Engineer: The target is a PDZ domain-containing protein from Rotaria.

Target sequence: MCQELPTFDYKDHWQEEEIVLERSSNDNDTSLGFRIAGGNDQPFVENFTSIIVIHITENGLVDRDGRLKLYDIILRVNGVDYSNIKHQTAVRILKMSRNIVQLLIRRLVPQLIEVIELKYSNGN

Starting minibinder sequence: QNLSFAPGMSPEEQIETYAEAIRQLRLVKAYLKGDRSPEARAAYEKFKKWYEPGKYGSFDPPLPQ

The two are predicted to dock like this:
Amino acid sequence: MCQELPTFDYKDHWQEEEIVLERSSNDNDTSLGFRIAGGNDQPFVENFTSIIVIHITENGLVDRDGRLKLYDIILRVNGVDYSNIKHQTAVRILKMSRNIVQLLIRRLVPQLIEVIELKYSNGN
Amino acid sequence: QNLSFAPGMSPEEQIETYAEAIRQLRLVKAYLKGDRSPEARAAYEKFKKWYEPGKYGSFDPPLPQ
């Protein structure tokens, strides 16, 4: 069997996590406590069409849970594919969620983020 | 489950694009904390709609009415 081209092993650079958030009845009328950017119609930067976490509200539900991190890419919400979704559709699905919000997220491993940031900063 | 970037991007290009997104986000946050360098201001002016309450592209949802 022919091998794939010898490039980066995906699992060496990215990690994925499934996070299940639960609102209490007291939280049903409040936000989850995070903000997103992106979407296939409003990319955050050129060629970056993902939904990305850009803010986590201090002491909000997400912050208190502690698993969702700034800059996480959201791949799925309650079974809906977020990897190629319009921004406003992504917002609407999150707004329509009720007590249970199941997220699949992807994030770059921390060590690689530091290396890449040094590379890009020095490239100025 | 790997489709979080424009089609046809290599793994290396995906990582670089993600890193650029993080760099821009950090510049915007620096501006919000008082950094007025030209680079931080440029990032803020380009992306401010994502951070201002009630502007396009931001999200902190209440439940639907």
């Amino acid at each position: 069997m022919c091998q794939e081209l010898p490039t980066f092993d995906y699992k060496d650079h990215w990690q994925e996590e499934e996070i299940v958030l639960e609102r209490s009845s007291n939280d049903n009328d409040t936000s989850l406590g995070f903000r997103i950017a992106g979407g296939n119609d409003q990319p955050f930067v050129e060629n970056f069409t993902s939904i990305i976490v850009i803010h986590i509200t201090e002491n909000g539900l997400v912050d208190r849970d502690g698993r969702l991190k700034l800059y996480d890419i959201i791949l799925r919400v309650n079974g809906v594919d977020y990897s190629n979704i319009k921004h406003q559709t992504a917002v609407r699905i999150l707004k329509m969620s009720r007590n249970i919000v199941q997220l699949l997220i992807r994030r770059l491993v921390p060590q690689l983020i530091e290396v890449i940031e040094l590379k890009y900063s020095n490239g100025n | 489950q790997n489709l979080s970037f424009a089609p046809g991007m290599s793994p290396e290009e995906q990582i670089e694009t993600y890193a650029e997104a993080i760099r821009q986000l950090r510049l915007v946050k620096a501006y919000l904390k008082g950094d007025r360098s030209p680079e931080a201001r440029a990032a803020y002016e380009k992306f401010k709609k994502w951070y201002e309450p009630g502007k396009y592209g931001s999200f902190d949802p209440p439940l639907p009415q």

Analyst: Every structure and binding outcome discussed here is a computed prediction, not a measurement.

Engineer: What happens with p.Asn2Pro and p.Ala6Gly, in the binder's N-terminal loop?

Analyst: Asn2 hydrogen-bonds to target Arg106, while Ala6 rests against target Asn47 and pairs with its backbone. The variant is predicted to be neutral, so the starting design remains the current lead. Pro2 loses the Arg106 bond, but Gly6 keeps the backbone pairing, which needs no side chain.

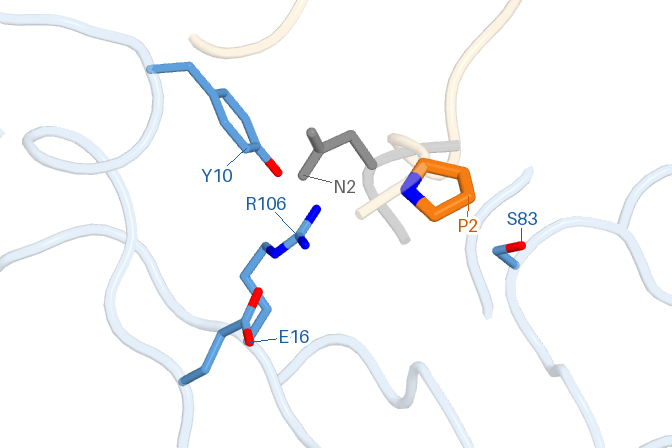
The p.Asn2Pro site, with the old side chain gray, the new one orange, and target residues including Ser83 and Arg106 blue. These views use one predicted model apiece and draw its polar contacts as dashes; only those that persist from model to model count as bonds in the text.

Engineer: And p.Gln1His with p.Leu3Phe, in the same loop?

Analyst: Gln1 grazes target Arg106, and Leu3 meets target Ser83 through packing and a backbone hydrogen bond. The calculation is indifferent to the pair, and the lead stands. Neither new residue holds a lasting contact, suggesting that the tip of the chain contributes little.

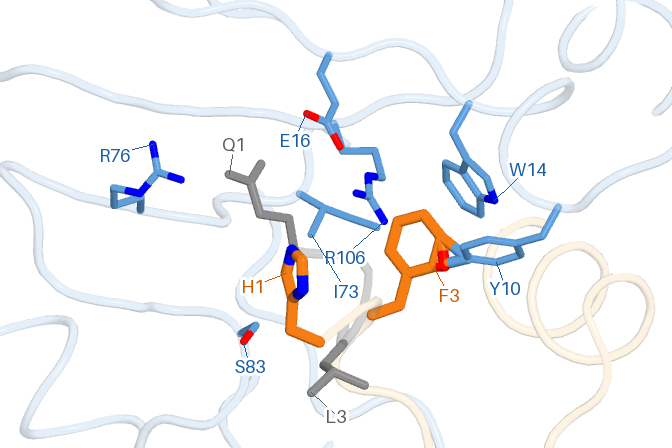
The p.Leu3Phe and p.Gln1His sites near target Trp14, Ser83 and Arg106.

Engineer: How about p.Phe5Trp with p.Ala6Gln?

Analyst: Loop residue Phe5 lies against target Trp14 and Phe48, and Ala6 against target Asn47. These substitutions are predicted to be harmless but are not kept. The binder shifts, with Trp5 on target Trp14 and Ile73 and Gln6 scarcely reaching Asn47. This hydrophobic patch seems able to accommodate a larger ring.

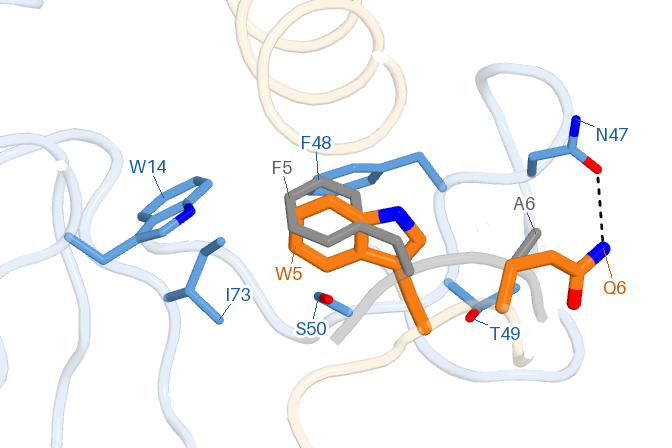
The p.Phe5Trp and p.Ala6Gln sites with target Trp14, Asn47, Phe48 and Ile73.

Engineer: What does p.Tyr51Lys do in the binder's second helix?

Analyst: Tyr51 leans on target Ile54. The substitution is predicted to be neutral, leaving the lead unchanged. Lys51 finds no stable partner, but the binder repositions and gains other contacts, including its Trp50 against target Pro43, which may compensate.

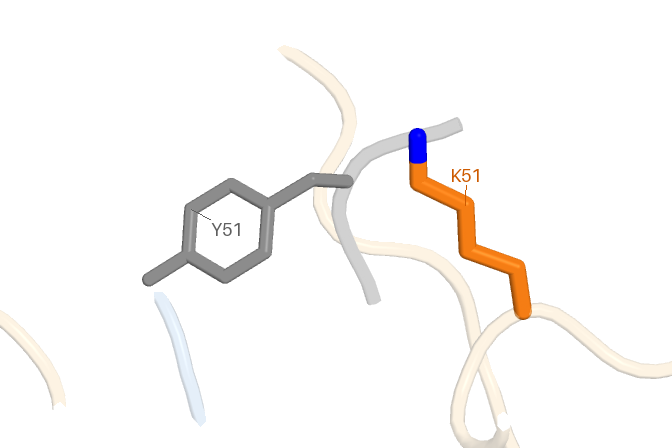
The p.Tyr51Lys site, with the old binder overlaid on the new pose and no target residue near enough to draw.

Engineer: And p.Phe47His, in that same helix?

Analyst: Phe47 sits against target Phe44. Histidine is favored by the calculation, and this variant becomes the current lead. His47 still meets Phe44, while binder Glu20, Arg23 and Phe59 pick up target Val45, Tyr120 and Phe34, respectively. A smaller, more polar ring may let the binder settle better, though the local contact alone does not explain the gain.

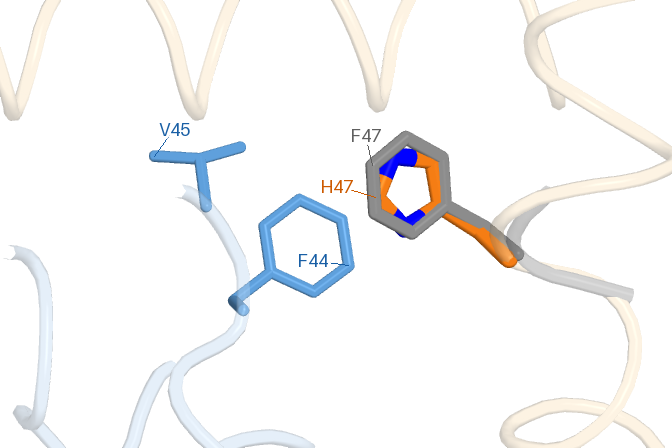
The p.Phe47His site beside target Phe44 and Val45.

Engineer: On that background, what about p.Ser4Gly with p.Leu25Ile?

Analyst: The Ser4 backbone hydrogen-bonds to target Thr49 and Ser50, and Leu25, in the first helix, contacts target Phe44, Ile54 and Tyr71. The pair is predicted to be beneficial, and both are carried forward. Gly4 pairs with the backbones of target Thr49, Ser50 and Ser83, and Ile25 adds target Ile52. Glycine's flexibility or isoleucine's branched shape could be responsible, but their effects are not separated.

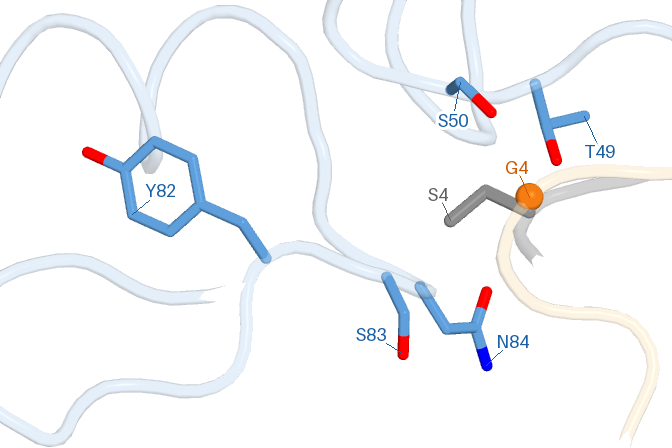
The p.Ser4Gly site with target Thr49, Ser50 and Ser83.

Engineer: How does p.Arg26Lys fare?

Analyst: Arg26, in the first helix, forms a salt bridge with target Glu117. Lysine is predicted to be harmless, though it is not adopted. It keeps the charge but only brushes target Tyr71, Glu117 and Tyr120, so the bridge appears dispensable.

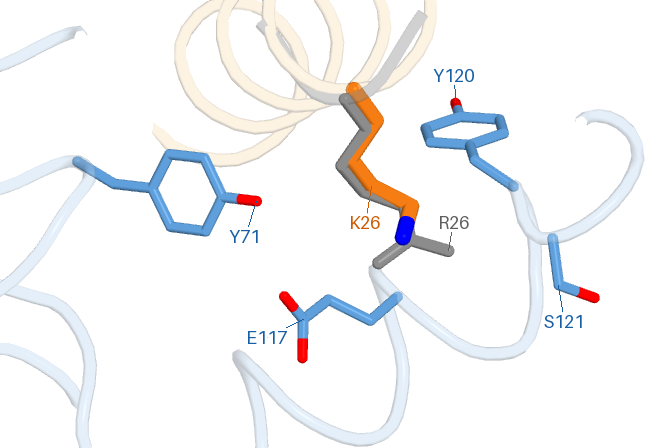
The p.Arg26Lys site near target Tyr71, Glu117 and Tyr120.

Engineer: What about p.Ala6Ser?

Analyst: Ala6 has its packing and backbone bond with target Asn47. The calculation shows no preference, so alanine stays. Ser6 keeps both and adds a side-chain hydrogen bond to Asn47, which may merely replace one with water.

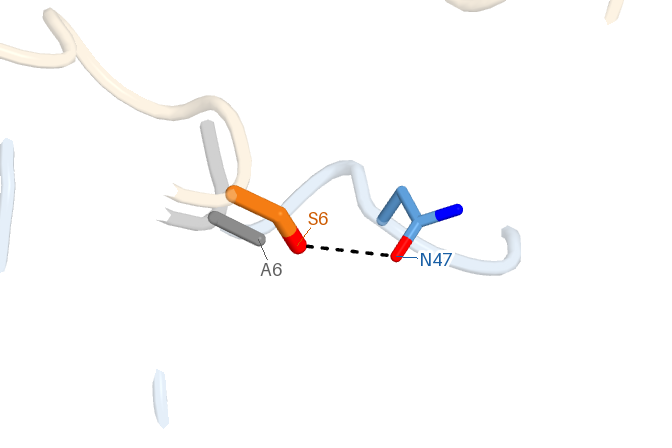
The p.Ala6Ser site next to target Asn47.

Engineer: And p.Leu63Glu, in the binder's C-terminal loop?

Analyst: Leu63 has no persistent target contact in the current lead. The substitution is predicted to be neutral and is left out. Glu63 has no partner either, which probably explains why the charge matters little.

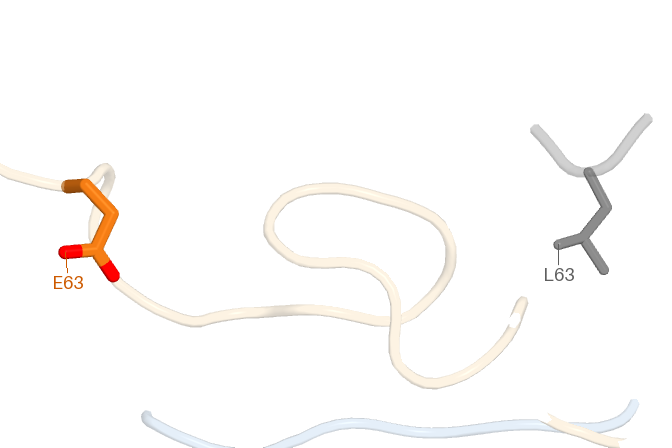
The p.Leu63Glu site, with the old binder overlaid on the new pose and no target residue within drawing range.

Engineer: What comes of p.Thr17Trp with p.Ile22Phe, both in the first helix?

Analyst: Thr17 touches target Phe48, and Ile22 touches target Tyr71 and Ile116. This variant is disfavored by the calculation and set aside. Trp17 moves to target Glu46 and Asn47, while Phe22 meets target Tyr71, Ile113 and Glu117. Binder Tyr18 loses its packing against Tyr71, and binder Arg26 its salt bridge. One or both large rings may crowd this helix face.

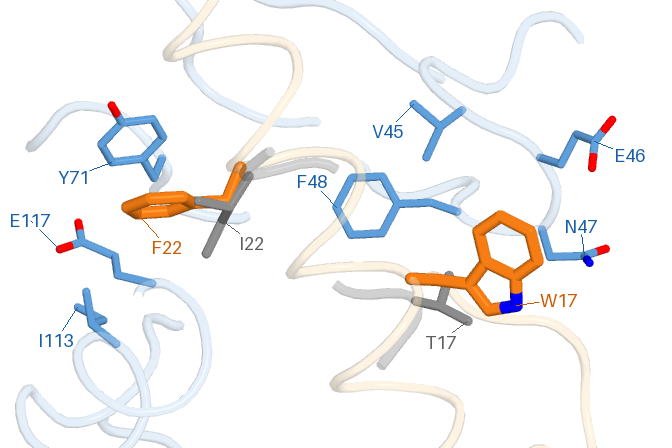
The p.Ile22Phe and p.Thr17Trp sites with target Glu46, Asn47, Phe48, Tyr71 and Glu117.

Engineer: How about p.Glu52Ile with p.Phe59Glu, in the C-terminal loop?

Analyst: The Glu52 backbone bonds to target Arg35, and Phe59 lies among target Phe34, Ile36, Val91, Leu94 and Lys95. The pair is predicted to be neutral, and the lead holds. Ile52 hardly reaches Arg35, and Glu59 retains only Lys95. The contacts do not explain why losing so much hydrophobic packing is tolerated.

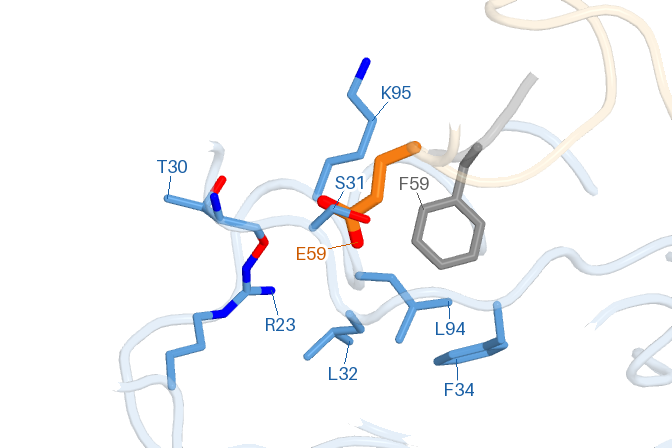
The p.Phe59Glu site near target Leu32, Phe34, Leu94 and Lys95.

Engineer: And p.Arg23Pro with p.Lys29Arg, in the first helix?

Analyst: Binder Arg23 rests on target Tyr120. Lys29 hydrogen-bonds to target His55 and the Ile54 backbone, and touches target Leu70. The variant is predicted to be strongly deleterious and is dropped. Pro23 and Arg29 keep the packing, but both hydrogen bonds disappear. Proline lacks the amide hydrogen a helix needs, making it a plausible cause, although neither substitution is isolated.

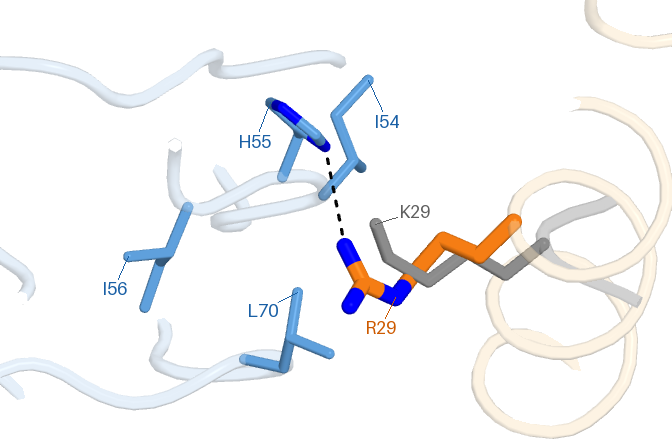
The p.Lys29Arg site with target Ile54, His55 and Leu70.

Engineer: What about p.Leu3Tyr and p.Leu63Met, at opposite ends of the binder?

Analyst: Leu3 bonds through its backbone to target Ser50, and Leu63 has no regular partner. The calculation neither favors nor disfavors them, so neither is kept. Tyr3 adds packing against target Leu75 and Arg106, while Met63 stays unengaged. Extra contact at this edge seems to count for little.

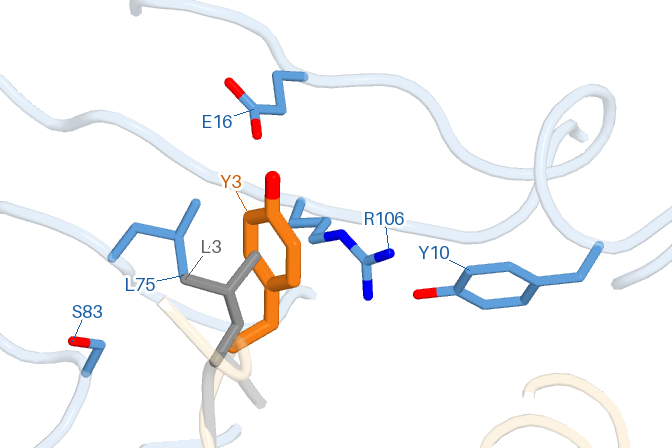
The p.Leu3Tyr site near target Leu75, Ser83 and Arg106.

Engineer: What happens with p.Glu52Leu and p.Phe59Val?

Analyst: Glu52 has its backbone bond to target Arg35, and Phe59 occupies the hydrophobic patch around target Phe34 and Leu94. The pair is predicted to be helpful and joins the current lead. Leu52 keeps the bond, and Val59 contacts target Leu32, Phe34, Ile36 and Leu94. The backbones of binder Lys55, Tyr56 and Gly57 gain bonds to target Gln88, Arg35 and His87, respectively. Compact valine may let the loop lie closer, though Leu52 could contribute too.

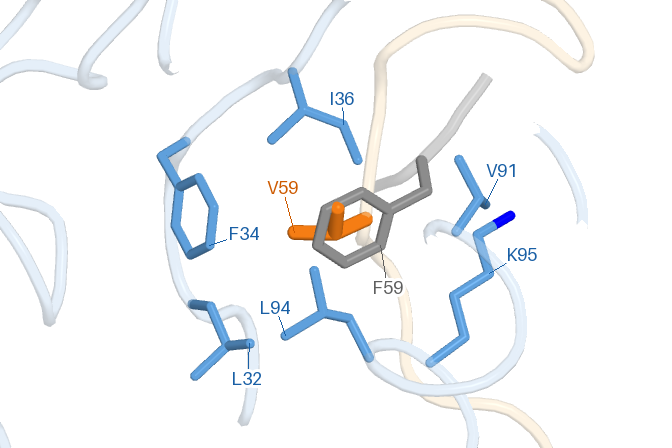
The p.Phe59Val site among target Leu32, Phe34, Ile36 and Leu94.

Engineer: And p.Phe5Tyr with p.Tyr51Ile?

Analyst: Phe5 now contacts target Trp14, Phe48 and Ile73, and Tyr51 contacts target Ile54. The combination is predicted to be harmful, so the lead stays. Ile51 still reaches Ile54, but Tyr5 keeps only Phe48, and binder Leu63 loses its contacts with target Lys95. A hydroxyl may suit the patch around Trp14 poorly, though Ile51 cannot be excluded as a cause.

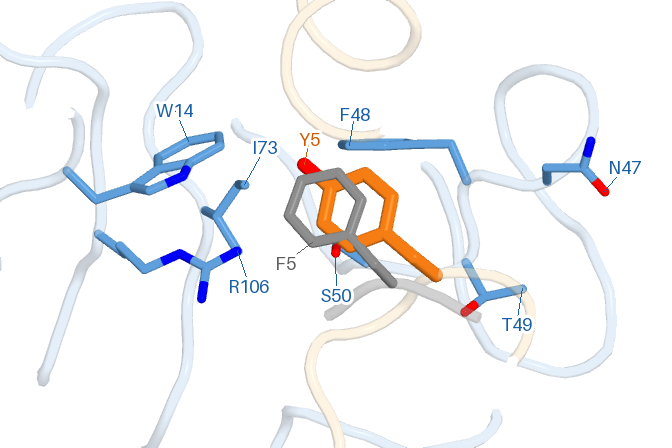
The p.Phe5Tyr site with target Trp14, Phe48 and Ile73.

Engineer: What does p.Ile15Ala do?

Analyst: Ile15, in the first helix, nestles against target His13, Trp14 and Leu108. Alanine is predicted to be harmless but is not retained. Ala15 touches target Tyr10 instead, while binder Tyr18 and Ile22 gain target Ile52 and Ile113, perhaps offsetting the loss.

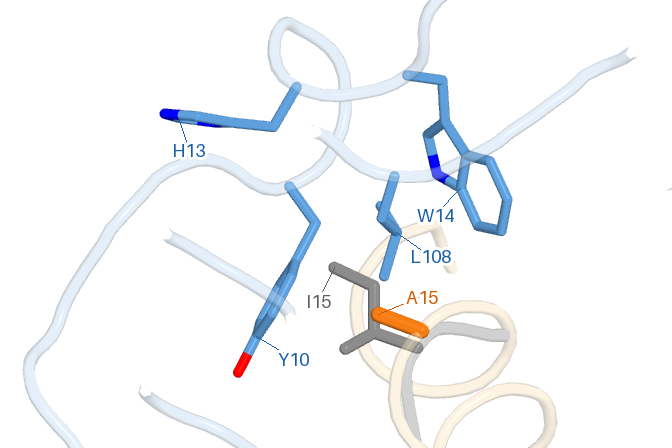
The p.Ile15Ala site near target Tyr10, His13, Trp14 and Leu108.

Engineer: What about p.Arg23Tyr with p.Val59Phe?

Analyst: Binder Arg23, in the first helix, lies on target Tyr120, and loop residue Val59 sits among target Leu32, Phe34, Ile36 and Leu94. The variant is disfavored by the calculation, and the current lead is unchanged. Tyr23 still meets Tyr120. Phe59 reaches target Val91 and Lys95 but gives up Leu32. Binder Tyr56 also loses its backbone bond to target Arg35, and binder Asp60 its hold on Leu32. The larger ring probably displaces the loop, which fits the earlier gain with valine, although Tyr23 may share responsibility.

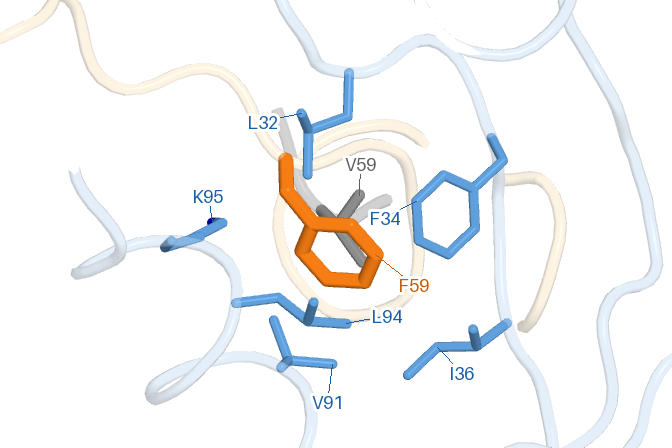
The p.Val59Phe site among target Leu32, Phe34, Ile36, Val91, Leu94 and Lys95.

Engineer: How about p.Lys29Gln?

Analyst: In the current lead, Lys29 simply lies against target Leu70. The substitution is predicted to be neutral, and lysine remains. Gln29 only skims target Leu70 and Tyr71, suggesting that a positive charge is unnecessary here.

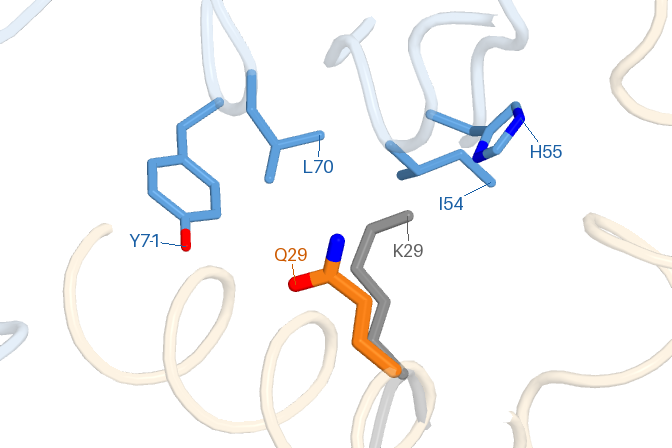
The p.Lys29Gln site near target Ile54, His55, Leu70 and Tyr71.

Engineer: And p.Ala6Gly with p.Glu20Arg?

Analyst: Ala6 touches target Asn47 and pairs with its backbone, while Glu20, in the first helix, grazes target Val45 and Tyr120. The pair is predicted to be harmless and is not carried forward. Gly6 again preserves the backbone pairing, and Arg20 hydrogen-bonds to the backbone of target Glu46. That bond may add little at the rim of the interface, where water competes for it.

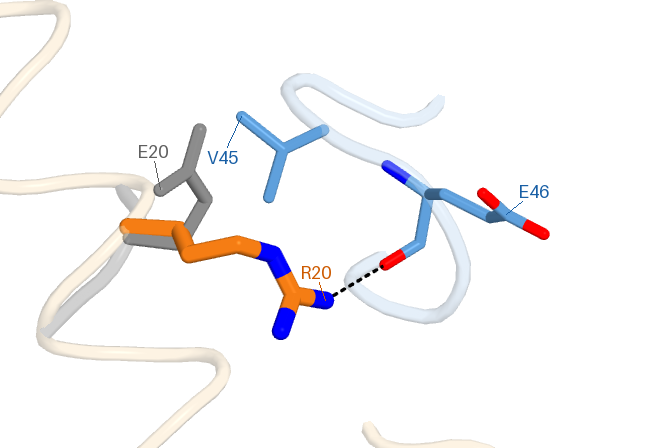
The p.Glu20Arg site beside target Val45 and Glu46.

Engineer: Which design comes out best overall?

Analyst: It is the one carrying p.Ser4Gly, p.Leu25Ile, p.Phe47His, p.Glu52Leu and p.Phe59Val. The calculation strongly favors it over the starting design and predicts its interface with confidence.

Final sequence: QNLGFAPGMSPEEQIETYAEAIRQIRLVKAYLKGDRSPEARAAYEKHKKWYLPGKYGSVDPPLPQ

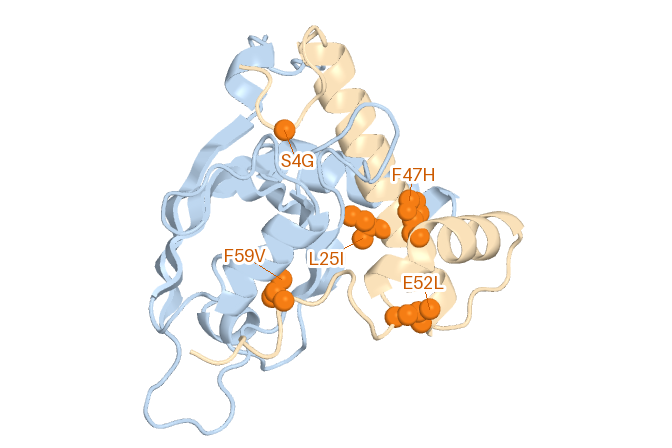
The whole final complex, with the target pale blue, the binder pale orange, and side chains that differ from the start shown as orange spheres.

Engineer: So what does this target want from a binder?

Analyst: The predictions favor a largely hydrophobic face on the first helix, with binder Tyr18, Ala21, Ile22 and Ile25 covering the surface around target Phe44, Phe48 and Tyr71. Beside it, they favor a hydrophobic ring at binder position 5 against target Trp14, and glycine at position 4 along the backbone of target Ser50. In the second helix, histidine is preferred to phenylalanine at position 47, and Trp50 spans target Ala37, Phe44 and His87. Tyr18 and Trp50 are never varied, so their importance is inferred from contacts alone.

In the C-terminal loop, the calculation favors a compact hydrophobic side chain at position 59, among target Leu32, Phe34, Ile36 and Leu94, with the nearby binder backbone close enough to hydrogen-bond. Val59 shares its credit with Leu52, as Gly4 does with Ile25.

The predictions argue most strongly against Pro23 with Arg29 in the binder's first helix. They also disfavor the bulky pairs Trp17 with Phe22 and Tyr23 with Phe59, as well as Tyr5 with Ile51. Extra contacts from binder positions 3, 6 and 20 bring no predicted gain.